# Fitting an antibody to a mixed patch of charged and nonpolar side chains

A surface that mixes exposed hydrocarbon with acids and bases poses a chemical dilemma. Covering the nonpolar groups releases water and is favorable, but covering their charged neighbors is costly unless the binder replaces the hydrogen bonds that water supplied. Such a patch was the site here, on a polymerase beta nucleotidyltransferase domain-containing protein from Myxococcia. All structures were modeled, so every effect on binding is a prediction, not a measurement.

Target: MDLEPARDRILREVSAVAVIYLFGSAARDDLHASSDVDLAFLADRPLDPVARFALQERIAGDLHRDVDLVDLRTASTVMRVQVIVGGQILFERDPAERALFEASALGAYARLNEARRDILEDVRRSGRVHG

Starting antibody Fv: VH: EVQLQQSGPELVQPGASVKISCKTSGYDFLDQIMHWVKQSHGKSLEWIGGIFPLLGITSYKQSFKDKATLTVDKSSSTAYMELNSLTSEDSAVYYCATSRFDYWGQGTLVTVSA VL: DILLTQSPAILSVSPGERVSFSCRASQSIYSQLHWFQQRINGSPRLLIEYTTRLASGIPSRFSGSGSGTDFTLTINSVESEDIADYYCQQELSTPKTFGSGTKLEIK

Backbone model:
Amino acid sequence: MDLEPARDRILREVSAVAVIYLFGSAARDDLHASSDVDLAFLADRPLDPVARFALQERIAGDLHRDVDLVDLRTASTVMRVQVIVGGQILFERDPAERALFEASALGAYARLNEARRDILEDVRRSGRVHG
Amino acid sequence: EVQLQQSGPELVQPGASVKISCKTSGYDFLDQIMHWVKQSHGKSLEWIGGIFPLLGITSYKQSFKDKATLTVDKSSSTAYMELNSLTSEDSAVYYCATSRFDYWGQGTLVTVSA
Amino acid sequence: DILLTQSPAILSVSPGERVSFSCRASQSIYSQLHWFQQRINGSPRLLIEYTTRLASGIPSRFSGSGSGTDFTLTINSVESEDIADYYCQQELSTPKTFGSGTKLEIK
Repeated sequence: MDLEPARDRILREVSAVAVIYLFGSAARDDLHASSDVDLAFLADRPLDPVARFALQERIAGDLHRDVDLVDLRTASTVMRVQVIVGGQILFERDPAERALFEASALGAYARLNEARRDILEDVRRSGRVHG
Repeated sequence: EVQLQQSGPELVQPGASVKISCKTSGYDFLDQIMHWVKQSHGKSLEWIGGIFPLLGITSYKQSFKDKATLTVDKSSSTAYMELNSLTSEDSAVYYCATSRFDYWGQGTLVTVSA
Repeated sequence: DILLTQSPAILSVSPGERVSFSCRASQSIYSQLHWFQQRINGSPRLLIEYTTRLASGIPSRFSGSGSGTDFTLTINSVESEDIADYYCQQELSTPKTFGSGTKLEIK
């Protein structure tokens, strides 16, 4: 599938784009005629949600497929990691800047996992479930 | 409130090295890329490279990969650029700048003379 | 590397006149272009980011326009403090590159 129309439209419509990713089934070459296309972008500021949805629908028109467009500036820690780990880079304005974003997201994910582990360790040490 | 204070002018001999500092304050130094830019007398600005202070990750323009080395001291929020094997072509003013180029140091003049 | 060509090399105008600076990119850079001012003995100062967005503290007499390969910085009524060199810079990719500059002189 040619994703240049999607990359091009994001770069035209979103100011200060730092990175664009393809992720999900399309990134794993699982595409078929009915498959959704999962795209994510990082810009200096979050895109207004109405503008993001309108952009998503214009890209869907460009590709003739359903599109899910994720704004990484407002995405959850889990979503950011899913994009980073499973995604392909369609655009990066500066490889060092992308590395910074990815390192920050993975660090935040590690801290989230440490917090969950600490809770489970407290339950295990007490020898009972408190509720 | 953001400030980038660079070290003073350097007069050096060909073949020597110089290390320029850029001390920062007023923003999150570890979370922003620091850029370095060269300006030769009467010429335009030339991007040398950038460094992400938290992890020491660097990106260089190809022509500077063997000329410049970017480092940081996290504890003092200071960025450094070392220029090696200096020639007259390295005589220039060198600037540090924040990630969005919205704040610049005052510049450091490097003069290479016999 | 993305080449930025600025023209003319020198602009000479009277106070109060409208002046425009041209920057052309060797390939489409979309809207990924910044403009800088550099006064004599000064550091570069960001004027316009991403083609049209006025940087903090920059007077509204400055504006930017363009897209793709052709970009313009405009001062709608030049003041004496605007005597400086003006540079464009592309933010689409590394290595980041600057134009050769245009010197503004006031008659």

The prefixes H: and L: mark the antibody's heavy and light chains, each numbered sequentially, and unprefixed residues belong to the target. The site comprised a helix bearing D8, L11 and R12, the loop from V14 to A16, and a strand bearing F91 that led through R93 and D94 into another helix bearing A96, E97 and L100. Each variant was built on, and compared with, the best design so far, called the working design.

## L:L92H

In CDR-L3, L:L92 rested against F91. Changing it to histidine was predicted to be binding-neutral, and the leucine stayed. The histidine also lay against F91, so a polar ring apparently served about as well as an aliphatic side chain.

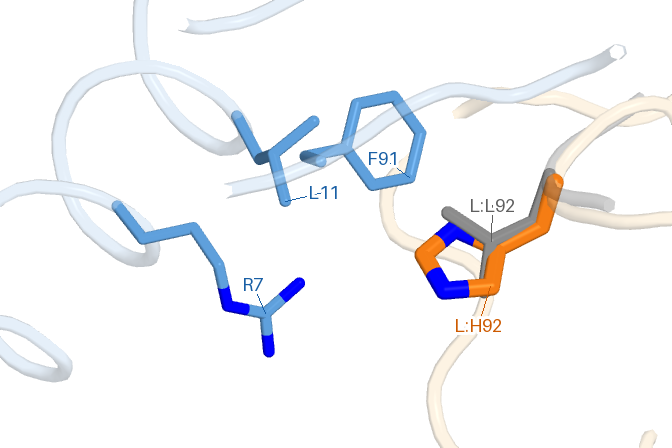
L:L92H is shown near R7, L11 and F91, with the old side chain gray, the new one orange and target residues blue. The close-ups each come from a single predicted structure, whose polar contacts are dashed; a bond that most other predictions lack is treated as absent in the text.

## L:S93P

The next residue, L:S93, only grazed R93. According to the prediction, the proline variant bound far worse than the working design, and it was discarded. No reliable pose emerged. Proline restricts the backbone and lacks an amide hydrogen, so it may have distorted the loop where L:T94 formed a main-chain hydrogen bond with R93.

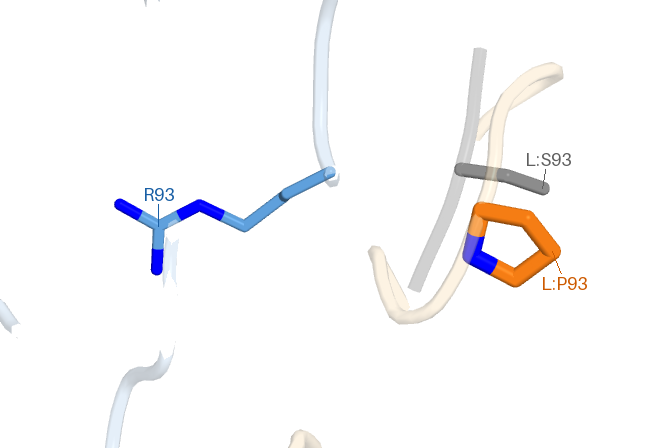
L:S93P is shown with the target's R93.

## L:Y50V

In CDR-L2, L:Y50 covered A16 and hydrogen-bonded to R93. Following its change to valine, the target was expected to be bound less well, so tyrosine remained.

The antibody shifted, placing the valine against V14 and S15. Contacts formed elsewhere, including H:L55 on L100 and a hydrogen bond from H:S59 to D94, but H:I33 left A96 and L:K96 lost its salt bridge with D94. The shorter side chain probably could not support the original arrangement.

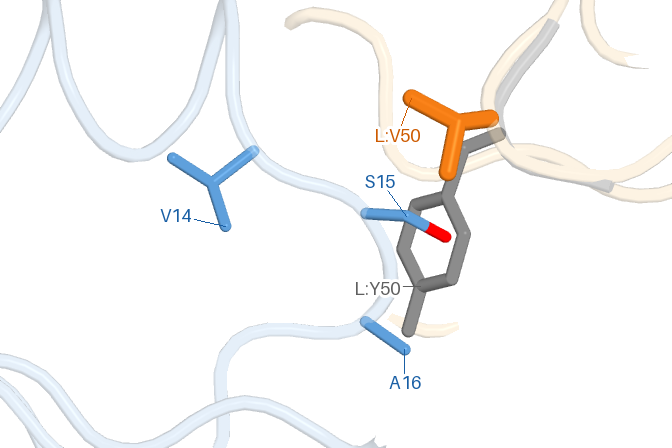
L:Y50V is shown with V14, S15 and A16, the old binder superposed on the new pose.

## H:F52R

H:F52, in CDR-H2, lay against L100. Arginine here was a large predicted loss for binding and was rejected. The complex could not be modeled with confidence. Although acidic residues were nearby, a flexible, charged side chain was probably a poor substitute for a flat ring against leucine.

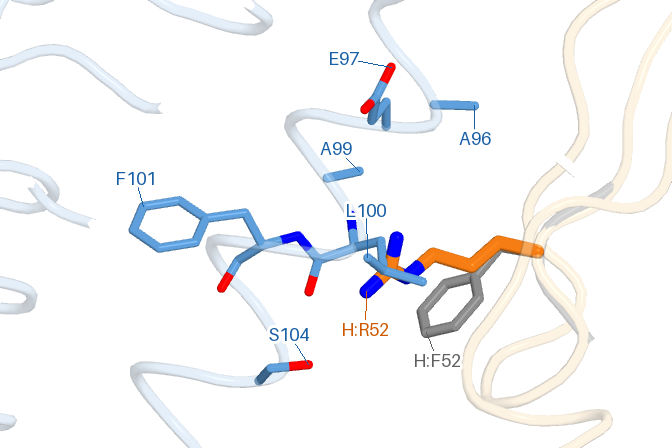
H:F52R is superposed on the earlier pose, near A96, E97, L100 and F101.

## H:D31E

H:D31, in CDR-H1, made only marginal contact with L100. The glutamate variant was predicted to bind much like the working design and was not adopted. Its contact was equally marginal, suggesting that an extra methylene brought nothing useful within reach.

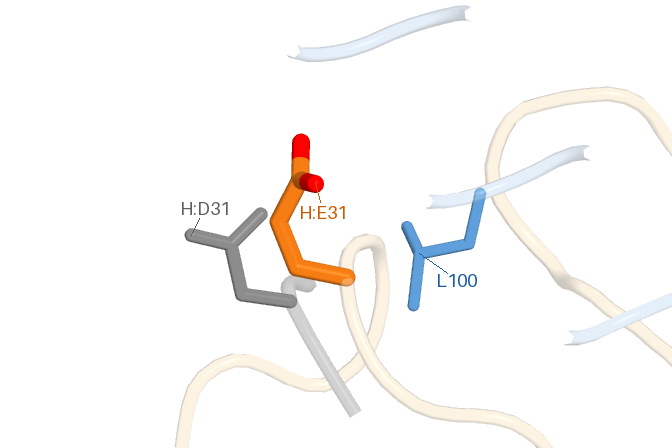
H:D31E is shown with the target's L100.

## L:S93G

This change removed the side chain of L:S93, which brushed R93. Afterward, the target was expected to be bound about as well as before, and serine stayed. Glycine still skimmed R93, while the main-chain hydrogen bond between L:T94 and R93 disappeared. Neither that bond nor the serine hydroxyl seemed essential here.

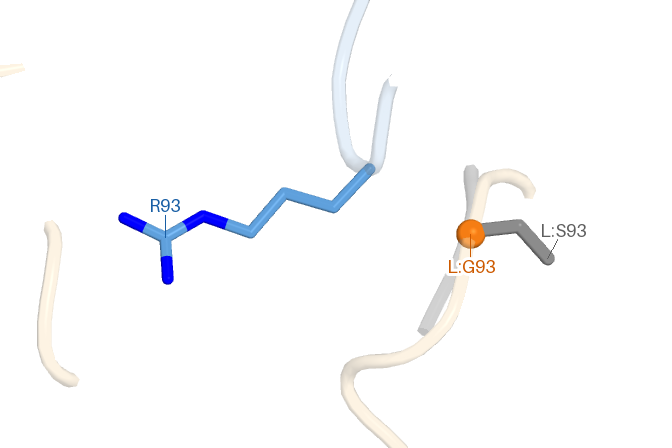
L:S93G is shown with the target's R93.

## L:S93V

The same serine, with its faint contact to R93, was changed to valine. This was a predicted gain for binding, and the variant became the working design.

Valine settled against F91. Across the interface, H:F52 took over A96 and E97 from H:I33, H:L55 reached L100, and L:Y50 lost its hydrogen bond to R93. A compact hydrophobic group probably helped by covering the F91 ring, which serine and glycine did not reach, without proline's backbone restriction. The wider adjustments may also have contributed.

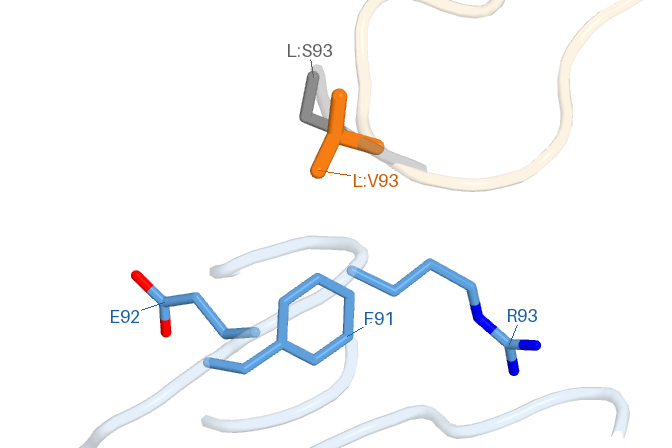
L:S93V is shown with F91, E92 and R93.

## L:T94Y

L:T94 lay against D94 and hydrogen-bonded to R93, backbone to backbone. According to the prediction, the tyrosine variant bound far worse, so threonine was retained. There was no trustworthy pose to inspect. With the backbones so close, a large ring may simply have had no room.

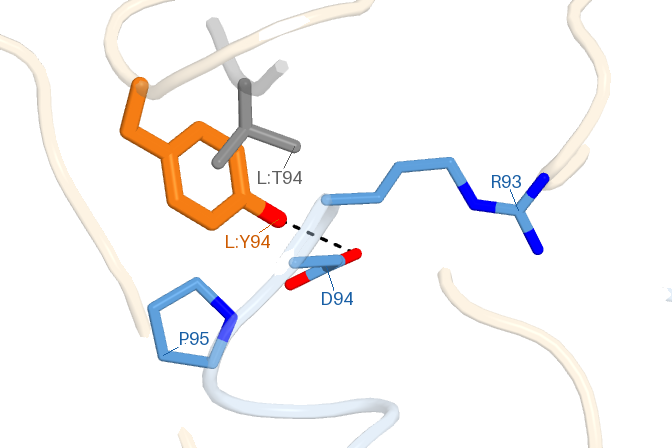
L:T94Y is shown with R93, D94 and P95.

## L:Q32V

L:Q32, in CDR-L1, lightly touched L11, V14, S15 and A16. Following its change to valine, the target was expected to be bound much less well, and the variant was dropped. It gave no dependable pose. Such faint contacts did not explain the size of the effect, though a long, polar side chain may have suited the loop's exposed backbone.

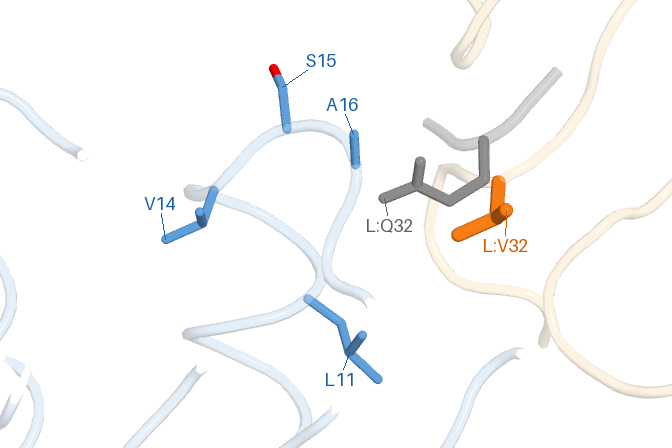
L:Q32V is shown with L11, V14, S15 and A16.

## L:Y30S

Also in CDR-L1, L:Y30 lay across D8, L11 and R12 and hydrogen-bonded to D8. Serine in its place was a large predicted loss for binding and was not kept. The modeled placement was uncertain. Serine offered a hydroxyl but neither the reach nor the breadth of the ring, which probably left this helix uncovered.

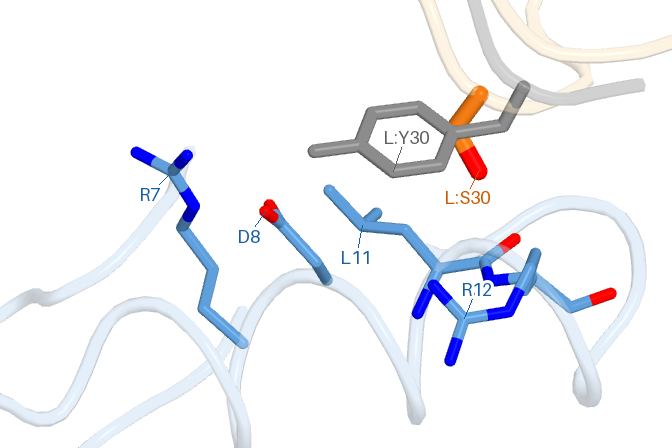
L:Y30S is shown with R7, D8, L11 and R12.

## L:E91V/L:V93I

In CDR-L3, L:E91 grazed R93 and L:V93 rested on F91. According to the prediction, the variant with valine and isoleucine at these respective positions bound worse, and both changes were set aside.

L:V91 still grazed R93, while L:I93 lost F91 and only brushed E92 and R93. Isoleucine may have fitted less neatly, or removing an acid near R93 may have been costly. The paired changes could not be separated.

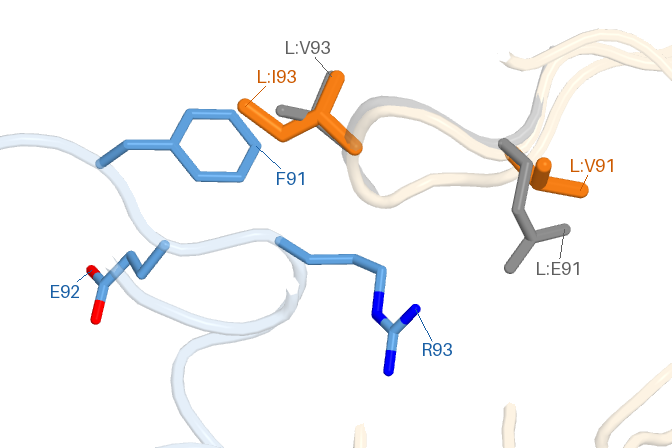
L:E91V/L:V93I is shown with F91, E92 and R93.

## H:F52Y

By now H:F52 lay against A96, E97 and L100. Following its change to tyrosine, the target was expected to be bound better, and this became the working design. The ring kept those contacts and its hydroxyl hydrogen-bonded to D94. Unlike arginine, tyrosine apparently supplied a partner for the acid while preserving a flat surface against the helix.

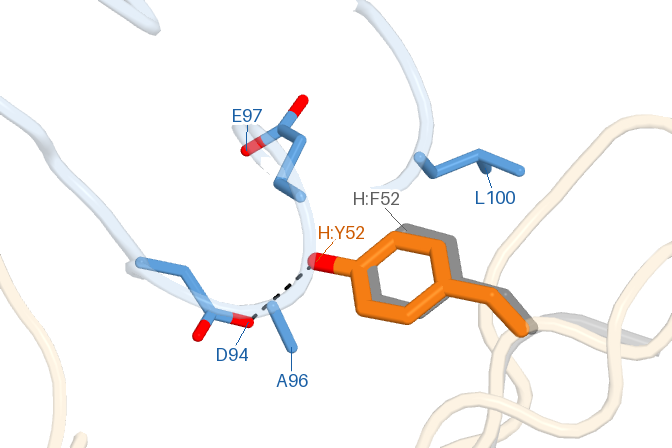
H:F52Y is shown with D94, A96, E97 and L100.

## H:S99K/L:K96Y

H:S99, in CDR-H3, had no persistent target contact, and L:K96, in CDR-L3, by this stage only skimmed R93. Changing them to lysine and tyrosine, respectively, was a predicted gain for binding, and both were carried forward.

H:K99 formed a salt bridge with D44, although it also approached the like charges of R73 and R93. L:Y96 lay against R93, and aromatic rings generally suit arginine's flat, cationic end. Either change, or both, could have supplied the benefit.

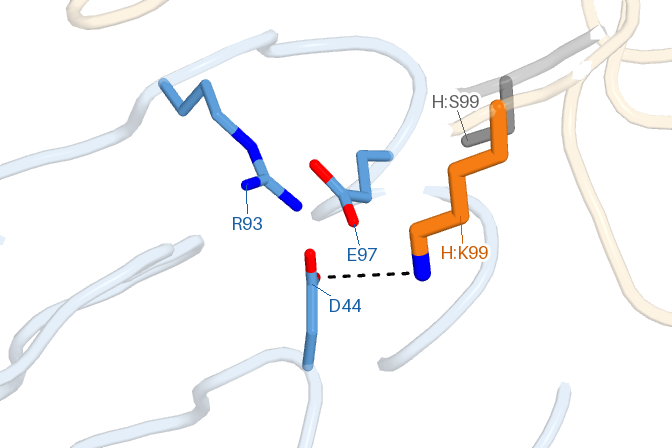
H:S99K is shown with D44, R93 and E97.

## L:Q32L/L:Y96K

L:Q32 now hydrogen-bonded to the backbone of A16, and L:Y96 rested on R93. According to the prediction, the variant carrying leucine and lysine in their places bound worse, so the working design stood.

Neither new residue held a lasting contact, and L:Y50 came away from S15 and A16. Leucine, like valine earlier, could not hydrogen-bond through its side chain, and lysine replaced a ring with a positive charge near arginine. Both were plausible causes, but neither was isolated.

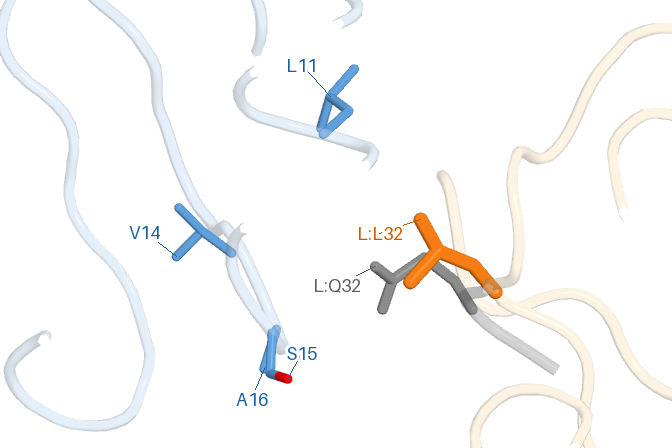
L:Q32L is shown with L11, V14, S15 and A16.

## H:Y52L

H:Y52 hydrogen-bonded to D94 and lay against D94, A96, E97 and L100. Following its change to leucine, the target was expected to be bound less well, and tyrosine stayed.

Leucine retained only L100, which H:I57 no longer touched. H:I33 met E97 and H:K99 formed a salt bridge with it, apparently without compensating. Hydrophobicity alone seemed insufficient at a position that favored a broad ring, preferably with a hydroxyl.

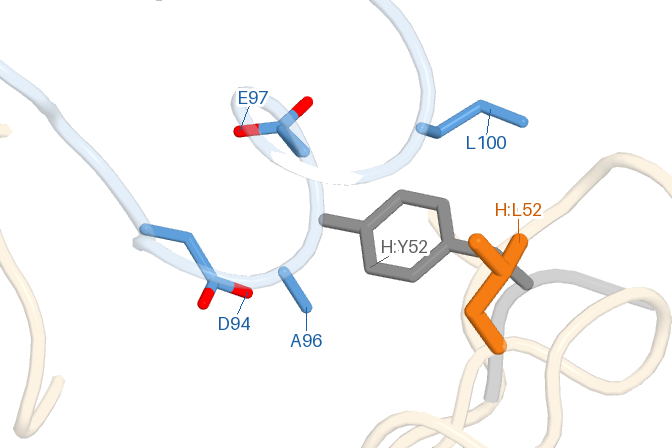
H:Y52L is shown with D94, A96, E97 and L100.

## L:Y30F/L:E91D

L:Y30 still covered D8, L11 and R12 and hydrogen-bonded to D8, while L:E91 brushed R93. Changing them to phenylalanine and aspartate, respectively, was predicted to be binding-neutral, and the pair was not adopted.

Phenylalanine kept the packing without the hydrogen bond, and aspartate remained at the fringe of R93. Together with the serine variant, this suggested that the ring mattered more than its hydroxyl, although the two changes could have offset each other.

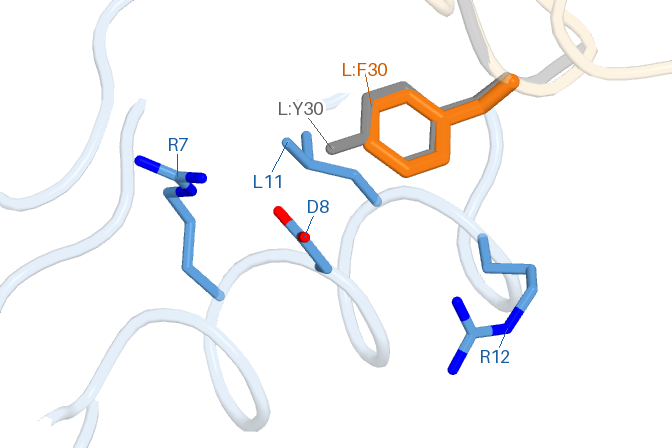
L:Y30F is shown with R7, D8, L11 and R12.

## The resulting design

The best design overall carried H:F52Y/H:S99K/L:S93V/L:K96Y. It was predicted to bind far better than the starting antibody, with a confidently modeled interface.

Its sequence: VH: EVQLQQSGPELVQPGASVKISCKTSGYDFLDQIMHWVKQSHGKSLEWIGGIYPLLGITSYKQSFKDKATLTVDKSSSTAYMELNSLTSEDSAVYYCATKRFDYWGQGTLVTVSA VL: DILLTQSPAILSVSPGERVSFSCRASQSIYSQLHWFQQRINGSPRLLIEYTTRLASGIPSRFSGSGSGTDFTLTINSVESEDIADYYCQQELVTPYTFGSGTKLEIK

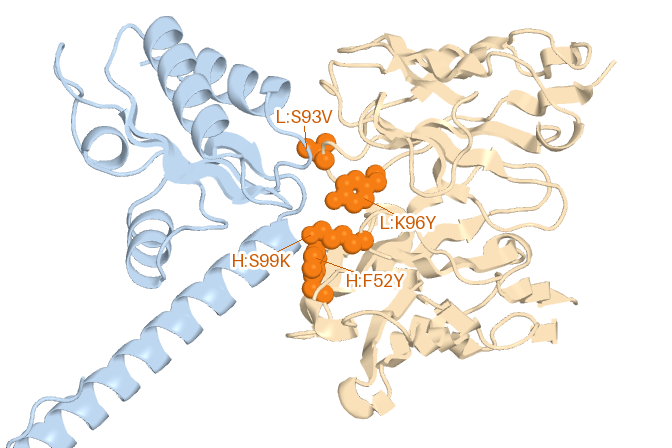
The whole complex is shown with the target pale blue, the binder pale orange and the side chains that differ from the start as orange spheres.

## What this target wants from a binder

The predictions favored aromatic rings against both helices: tyrosine, or probably phenylalanine, at L:30 over D8, L11 and R12, and tyrosine at H:52, covering A96, E97 and L100 while bonding to D94. Beside the latter, H:L55 and H:I57 added hydrophobic cover and H:S59 also bonded to D94.

At F91, they favored compact valine at L:93, with leucine or histidine at L:92 and a small threonine at L:94. The loop around A16 suited glutamine at L:32 and tyrosine at L:50. Lysine at H:99 facing D44 and tyrosine at L:96 against R93 were favored as a pair.

The predictions argued most strongly against proline at L:93, a bulky ring at L:94, arginine at H:52, serine at L:30 and valine at L:32. They also disfavored trading the ring at L:50 or H:52 for an aliphatic side chain.